Researcher: The target is a bacterial superfamily II DNA or RNA helicase, possibly just one domain.

Target sequence: MPNDKAFGNVIYSYSRAEAIADGVLVDVTEQAKATGFKLPTVVTDNLYHHYIEPPAGLAGEGQSVTGRLHDLLTLALFAAKRAVNSDRVYFKVAFLMTPGHTETVEVIAHIGPGDSAEPVLTIMLPEDD

Starting nanobody, numbered sequentially: QVQLVESGGSLVQPGGSLRLSCAASGRTTNVKIMGWFRQAPGKEREFVAAINLVRGTTNYADSAKGRFTLSRDNTKNTVYLQMNSLKPDDTAVYYCAAERMSLANVNEGGKSYWGQGTQVTVSS

Structure prediction before any mutation:
């Protein structure tokens, strides 16, 4: 049987706190509170840097990290309210990527245990899961 | 799916050197650890070395310390094991392993992937 954790018994330990410190996960808990989430909340580095940070060339299009993050978190909240018996919900977000051009992206919101077994929220791209 | 392909295994004399390579392909975005294990005939697979691809830190088994060096290329898709001062006891099939993590569950580790192995034989 394959071992699902080849390196875990050697000396490797990786925590959610370490992932945040390394920039693998971006802590957006304060922004999530403003949208209605009550859980510690992160966005993965791929989702954050590719879609939440506005791409170059969008100056003058009204795009900001704050606005794009709020849109993401709002849609995640609506998707989570529809979830039944699942720790994962899938939803789509449209992001302006160049003037006049949007990209519709599938996103996952996952609720699971943090470093102290507390419920935490991770918002990520399918390739991050 | 992550695919790992090892290369560089060969026959060498005691005291010699050899460099193993492992190239990862497929869903490599969230491969956060790569490293090497080995298995001699009739023995259990044992850890040799690992690198944390996020932090760049390396960890070595006691049998490898001071003789083996694990490194990576700039793309982080290929790791190398430089093996110096080789001894007959180093004879084994060397396996590359990688751990790909769901970023939802980083604190629980991830799924492991294994290469097919490359034979290293140290003999006079």
């Amino acid at each position: 049987m394959p071992n699902d954790k080849a390196f875990g018994n050697v000396i490797y330990s990786y925590s959610r706190a370490e992932a945040i410190a390394d920039g693998v996960l971006v802590d957006v808990t304060e922004q999530a509170k403003a949208t209605g989430f009550k859980l510690p909340t992160v966005v993965t580095d791929n989702l954050y840097h590719h879609y939440i940070e506005p791409p170059a060339g969008l100056a003058g299009e009204g795009q900001s990290v704050t606005g794009r993050l709020h849109d993401l978190l709002t849609l995640a909240l609506f998707a989570a309210k529809r979830a039944v018996n699942s720790d994962r919900v899938y939803f789509k977000v449209a992001f302006l990527m160049t003037p006049g051009h949007t990209e519709t992206v599938e996103v996952i919101a996952h609720i699971g245990p943090g470093d102290s077994a507390e419920p935490v929220l991770t918002i990520m791209l399918p390739e991050d899961d | 799916q992550v695919q790992l392909v090892e290369s560089g295994g060969s026959l060498v004399q005691p005291g010699g050197s050899l460099r193993l390579s492992c190239a990862a392909s497929g869903r490599t975005t969230n491969v956060k650890i790569m490293g090497w294990f080995r298995q001699a005939p009739g023995k259990e697979r044992e850890f040799v070395a690992a690198i944390n691809l996020v932090r760049g830190t390396t960890n070595y088994a006691d049998s490898a310390k001071g003789r083996f060096t694990l490194s990576r290329d700039n793309t982080k898709n290929t790791v190398y094991l430089q093996m110096n001062s080789l001894k007959p006891d180093d004879t084994a099939v060397y396996y590359c392993a990688a751990e790909r993590m769901s970023l939802a569950n980083v604190n629980e580790g991830g799924k492991s992937y294994w290469g097919q192995g490359t034979q290293v034989t140290v003999s006079s």

Modeller: All structures and binding effects here are computed predictions, not experimental measurements.

Researcher: What happens with the binder mutations methionine 34 to valine in CDR1, plus leucine 103 to glutamine and alanine 104 to threonine in CDR3?

Modeller: The modelled interaction gets weaker, so the starting design remains the reference. There, Leu103 lies against target Val24, Thr44 and Asp128, Ala104 meets target His110 and Met124, and Met34 grazes target Phe7. Added polarity may disturb those contacts, but the variant cannot be placed reliably.

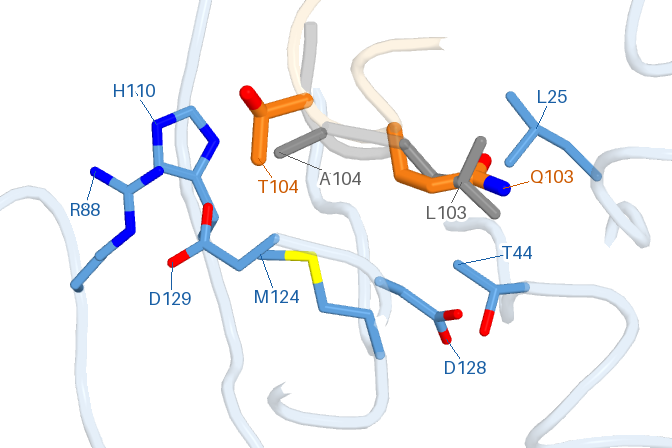
Leucine 103 to glutamine and alanine 104 to threonine near target Thr44, His110 and Met124, with old side chains gray, new ones orange and target residues blue. Dashes in these pictures mark polar contacts in a single prediction; the text counts only contacts that most of the models share.

Researcher: And lysine 32 to leucine with glycine 35 to arginine, in CDR1?

Modeller: A predicted loss. Lys32 has no lasting contact in the reference, and Gly35 only brushes target Phe7. The variant's position is uncertain, so contacts offer no explanation.

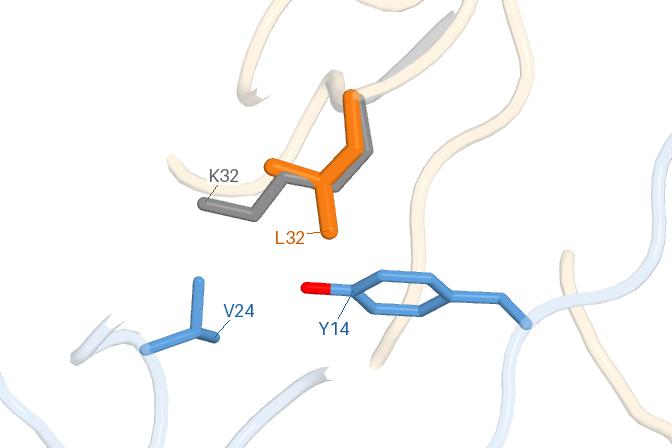
Lysine 32 to leucine, overlaid on the reference pose, near target Tyr14 and Val24.

Researcher: What about threonine 29 to isoleucine, asparagine 52 to phenylalanine and methionine 101 to phenylalanine, one in each CDR?

Modeller: The modelled interaction gets stronger, making this the reference. Ile29 rests against target Asn46, which threonine only skimmed. Position 52 goes from grazing target Tyr12 to contacting Ile11 and Tyr14, while 101 moves from Tyr12 to Tyr14. The rings plausibly cover this hydrophobic patch better, though no mutation is isolated.

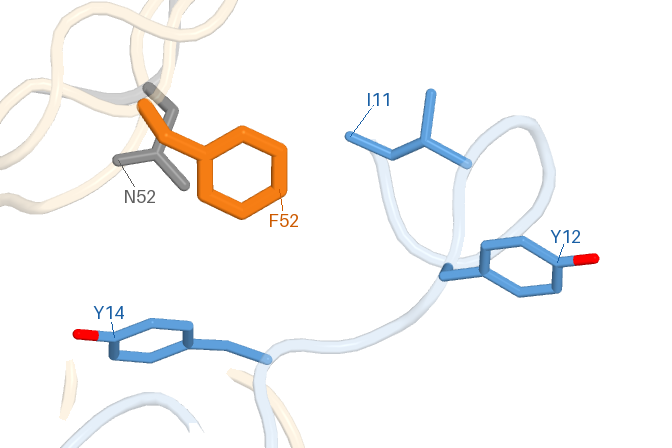
Asparagine 52 to phenylalanine, with target Ile11, Tyr12 and Tyr14.

Researcher: How do arginine 100 to serine and alanine 104 to serine fare in CDR3?

Modeller: They bring a predicted loss. Ser104 keeps alanine's contacts and adds hydrogen bonds to target Arg88 and Asp129, but Ser100 loses arginine's bonds to the backbone of target Glu127 and Asp129. That lost grip may outweigh the additions.

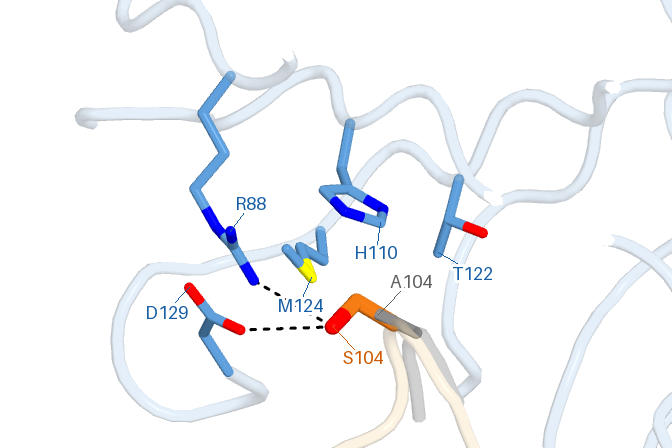
Alanine 104 to serine, with target Arg88, His110, Met124 and Asp129.

Researcher: Leucine 103 to asparagine, by itself?

Modeller: The modelled interaction weakens. Asparagine keeps the backbone hydrogen bond with target Asp128 and contact with Thr44, but trades Val24 for Leu25. A small polar side chain probably fills this partly hydrophobic site less well.

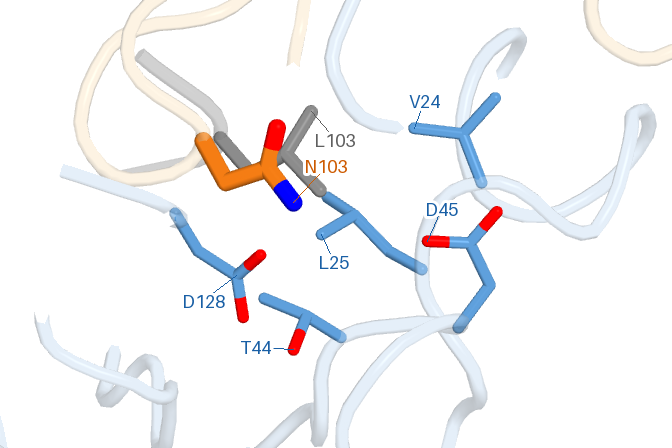
Leucine 103 to asparagine, with target Val24, Leu25, Thr44 and Asp128.

Researcher: Take valine 54 to arginine in CDR2, with glutamate 99 to tyrosine and glycine 110 to histidine in CDR3.

Modeller: A large predicted loss. In the reference, Val54 touches target Asp22, Glu99 leans on target Phe7 and bonds to its backbone, and Gly110 skims target Asp4. Three larger side chains could crowd the interface, but no dependable pose emerges to show it.

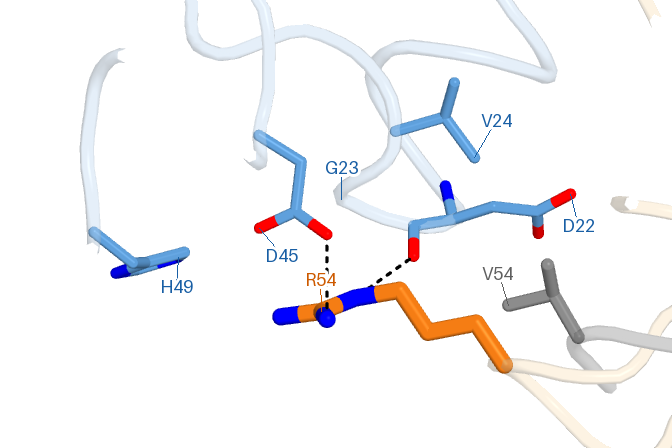
Valine 54 to arginine, with target Asp22, Val24 and Asp45.

Researcher: What of isoleucine 29 to threonine with leucine 103 to tyrosine?

Modeller: Predicted binding is about unchanged, and the reference stays. Tyr103 retains leucine's side-chain contacts, reaches target Leu25 and hydrogen-bonds to Asp45, while Thr29 mostly withdraws from target Asn46. A large ring seems tolerated at 103, although opposing effects could be cancelling.

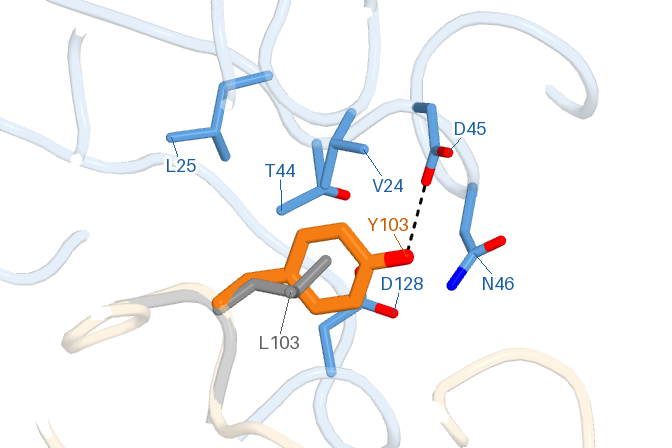
Leucine 103 to tyrosine, with target Val24, Leu25, Thr44 and Asp45.

Researcher: And asparagine 105 to serine, in CDR3?

Modeller: A predicted gain, and this design becomes the reference. Asparagine only brushed target Arg88 and His110, and serine makes no persistent contact. Neighbouring binder Ala104 now reaches target Thr122, so the smaller residue may let the loop settle closer.

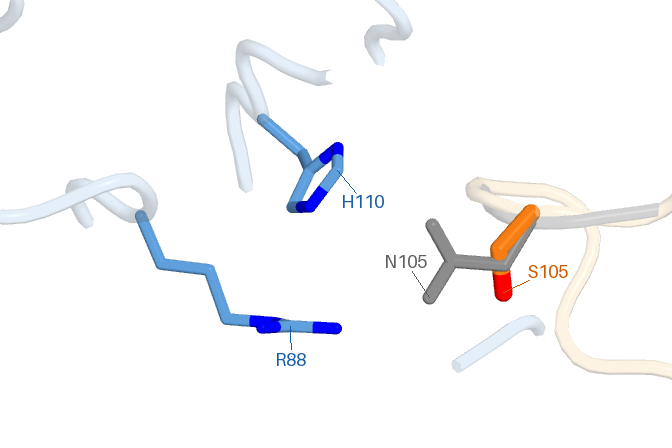
Asparagine 105 to serine, with target Arg88 and His110.

Researcher: What does lysine 32 to leucine do alongside alanine 104 to serine?

Modeller: The modelled interaction strengthens, so both carry into the reference. Lys32 had come to touch target Val24; leucine keeps that and adds Tyr14, a hydrophobic pairing that should suit it. Ser104 retains alanine's contacts with target His110, Thr122 and Met124. Each mutation appeared earlier in a predicted loss, with different partners and backgrounds, and neither is isolated here.

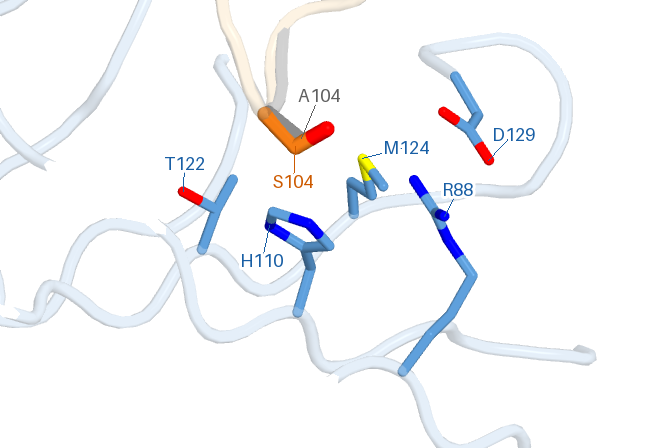
Alanine 104 to serine, with target His110, Thr122 and Met124.

Researcher: How about arginine 27 to glutamate in CDR1, with phenylalanine 101 to glutamine?

Modeller: That gives a predicted loss. Glu27 gives up arginine's hydrogen bond to the backbone of target Glu127, and may be repelled by that acidic tail. Gln101 leaves target Tyr14 and merely grazes Asp128. Either could be responsible.

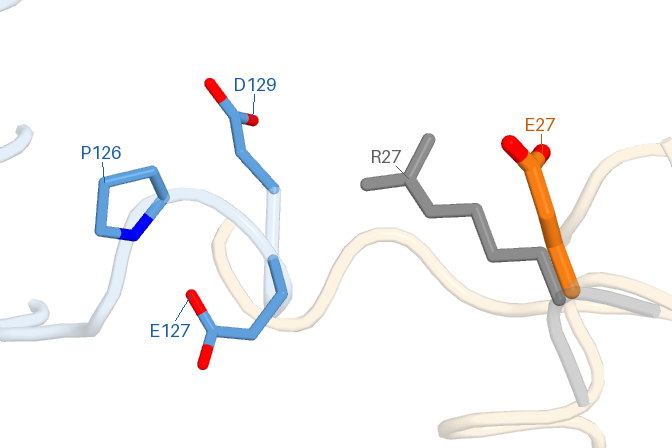
Arginine 27 to glutamate, with target Pro126, Glu127 and Asp129.

Researcher: Arginine 55 to phenylalanine, in CDR2?

Modeller: The modelled interaction gets much weaker. Arginine's salt bridge with target Asp22 disappears, the ring finds no stable partner, and binder Phe52 loses target Ile11. The charge pairing probably anchors this loop.

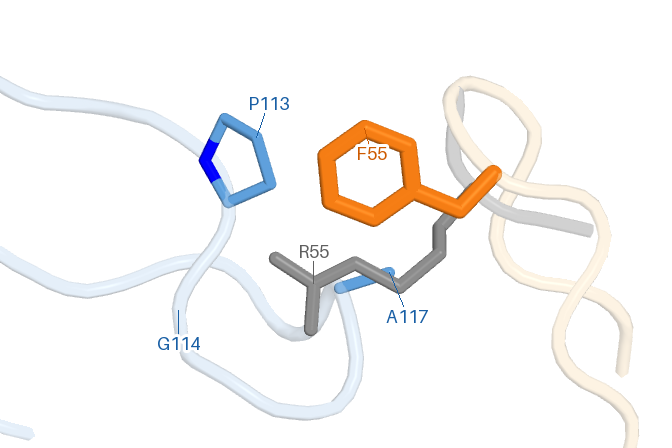
Arginine 55 to phenylalanine, with the old binder overlaid on the new pose, near target Pro113, Gly114 and Ala117.

Researcher: What does glycine 35 to arginine do alone?

Modeller: Predicted binding stays about level, so it is not kept. Glycine skimmed target Phe7, while arginine holds no contact. The pose shifts, separating binder Ile33 from target Phe7 and binder Phe37 from target Ala6. The contacts don't explain why this costs so little.

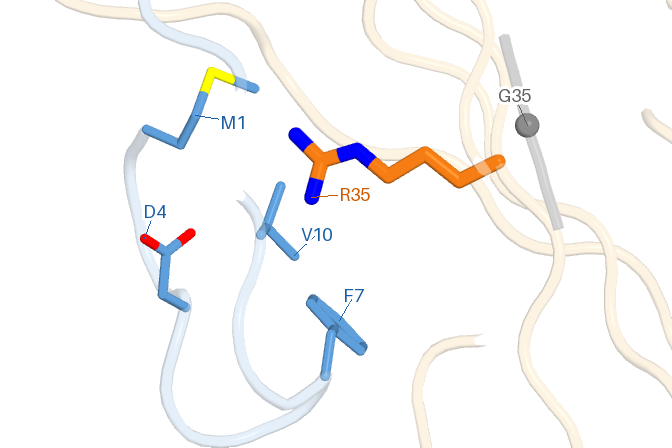
Glycine 35 to arginine, with target Asp4, Phe7 and Val10.

Researcher: Consider isoleucine 29 to threonine, leucine 32 to proline and, in CDR3, asparagine 107 to proline.

Modeller: The predicted loss is large, with no trustworthy placement. In the reference, Ile29 now meets target Glu127, Leu32 meets target Tyr14 and Val24, and Asn107 hydrogen-bonds to the backbone of target Pro113 and Gly114. Proline cannot donate those bonds and could distort either loop, but individual effects are unresolved.

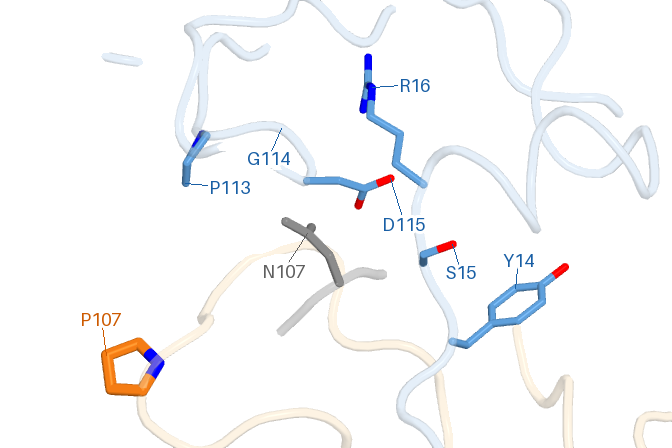
Asparagine 107 to proline, overlaid on the reference pose, near target Pro113 and Gly114.

Researcher: And glycine 109 to alanine, in CDR3?

Modeller: The modelled interaction gets weaker, even though alanine sits against target Lys5, which glycine only brushed. The contacts don't account for it; perhaps the loop needs glycine's backbone freedom.

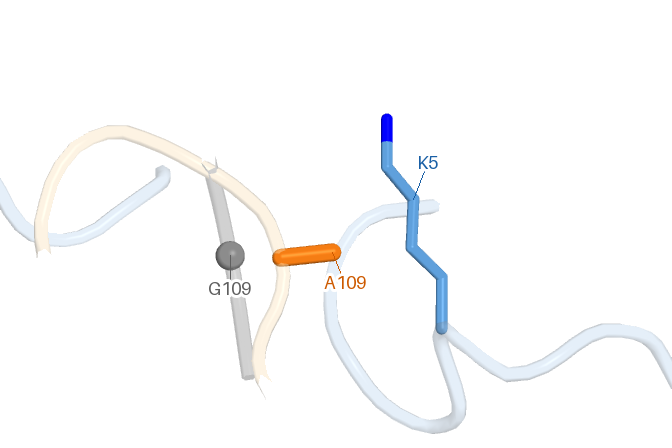
Glycine 109 to alanine, with target Lys5.

Researcher: What about phenylalanine 101 to lysine?

Modeller: A large predicted loss follows. Like glutamine earlier, lysine abandons target Tyr14 and hardly reaches Asp128. Binder Leu32 also loses target Val24, and binder Phe52 loses target Ile11. Since methionine also made a contact here, with target Tyr12, the position seems to favor a hydrophobic side chain.

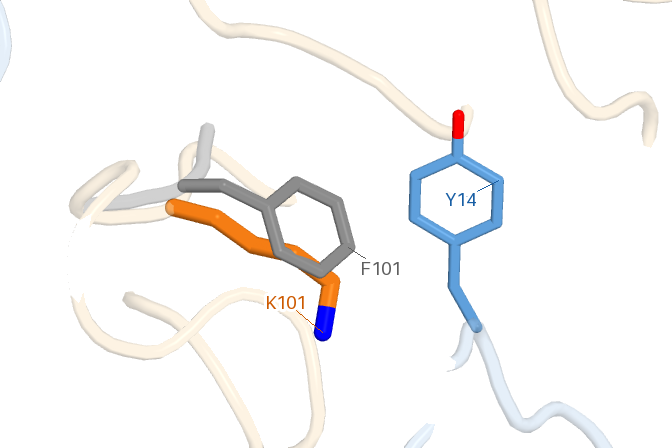
Phenylalanine 101 to lysine, with target Tyr14.

Researcher: And glycine 56 to aspartate and asparagine 59 to glutamate in CDR2, with glutamate 108 to lysine in CDR3?

Modeller: There is little predicted change, so the reference stands. Position 56 stays clear of the target, and Glu59 drops asparagine's contact with target Ile11. Lys108 keeps the hydrogen bond to target Lys5; it uses the binder's backbone, which may explain why it survives charge reversal.

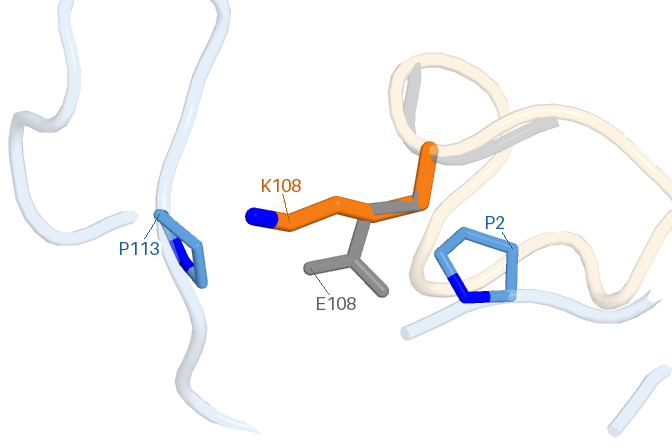
Glutamate 108 to lysine, with target Pro2 and Pro113.

Researcher: Which design is best overall?

Modeller: The one carrying Ile29, Leu32, Phe52, Phe101, Ser104 and Ser105. Its modelled interaction is much stronger than the starting design's, and its interface is confidently predicted.

Final sequence: QVQLVESGGSLVQPGGSLRLSCAASGRTINVLIMGWFRQAPGKEREFVAAIFLVRGTTNYADSAKGRFTLSRDNTKNTVYLQMNSLKPDDTAVYYCAAERFSLSSVNEGGKSYWGQGTQVTVSS

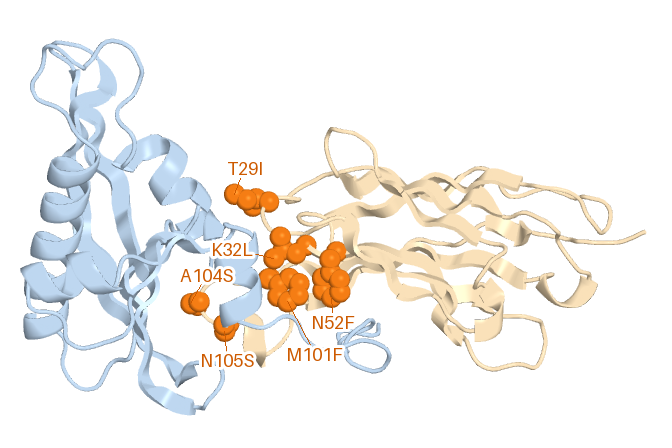
The whole final complex, target pale blue and binder pale orange, with side chains that differ from the start as orange spheres.

Researcher: What does this target want from a binder?

Modeller: The predictions favor hydrophobic cover for target Ile11, Tyr14 and Val24, supplied by binder Leu32, Phe52 and Phe101, with leucine or perhaps tyrosine at 103. Binder Ile33, Phe37, Phe47 and Trp114 surround target Ala6 and Phe7, though their importance is untested.

They also favor binder Arg55 opposite target Asp22, and hydrogen bonds from binder Arg27, Asn30, Arg100 and Ser102 to the target's acidic tail, Glu127 to Asp129. In CDR3, they prefer small residues at 104 and 105 and glycine at 109, with Asn107 bonding to the target backbone.

They disfavor lysine at 101, asparagine at 103 and phenylalanine at 55. Loop prolines and removing Arg27 or Arg100 also look risky, though that evidence comes only from combined mutations.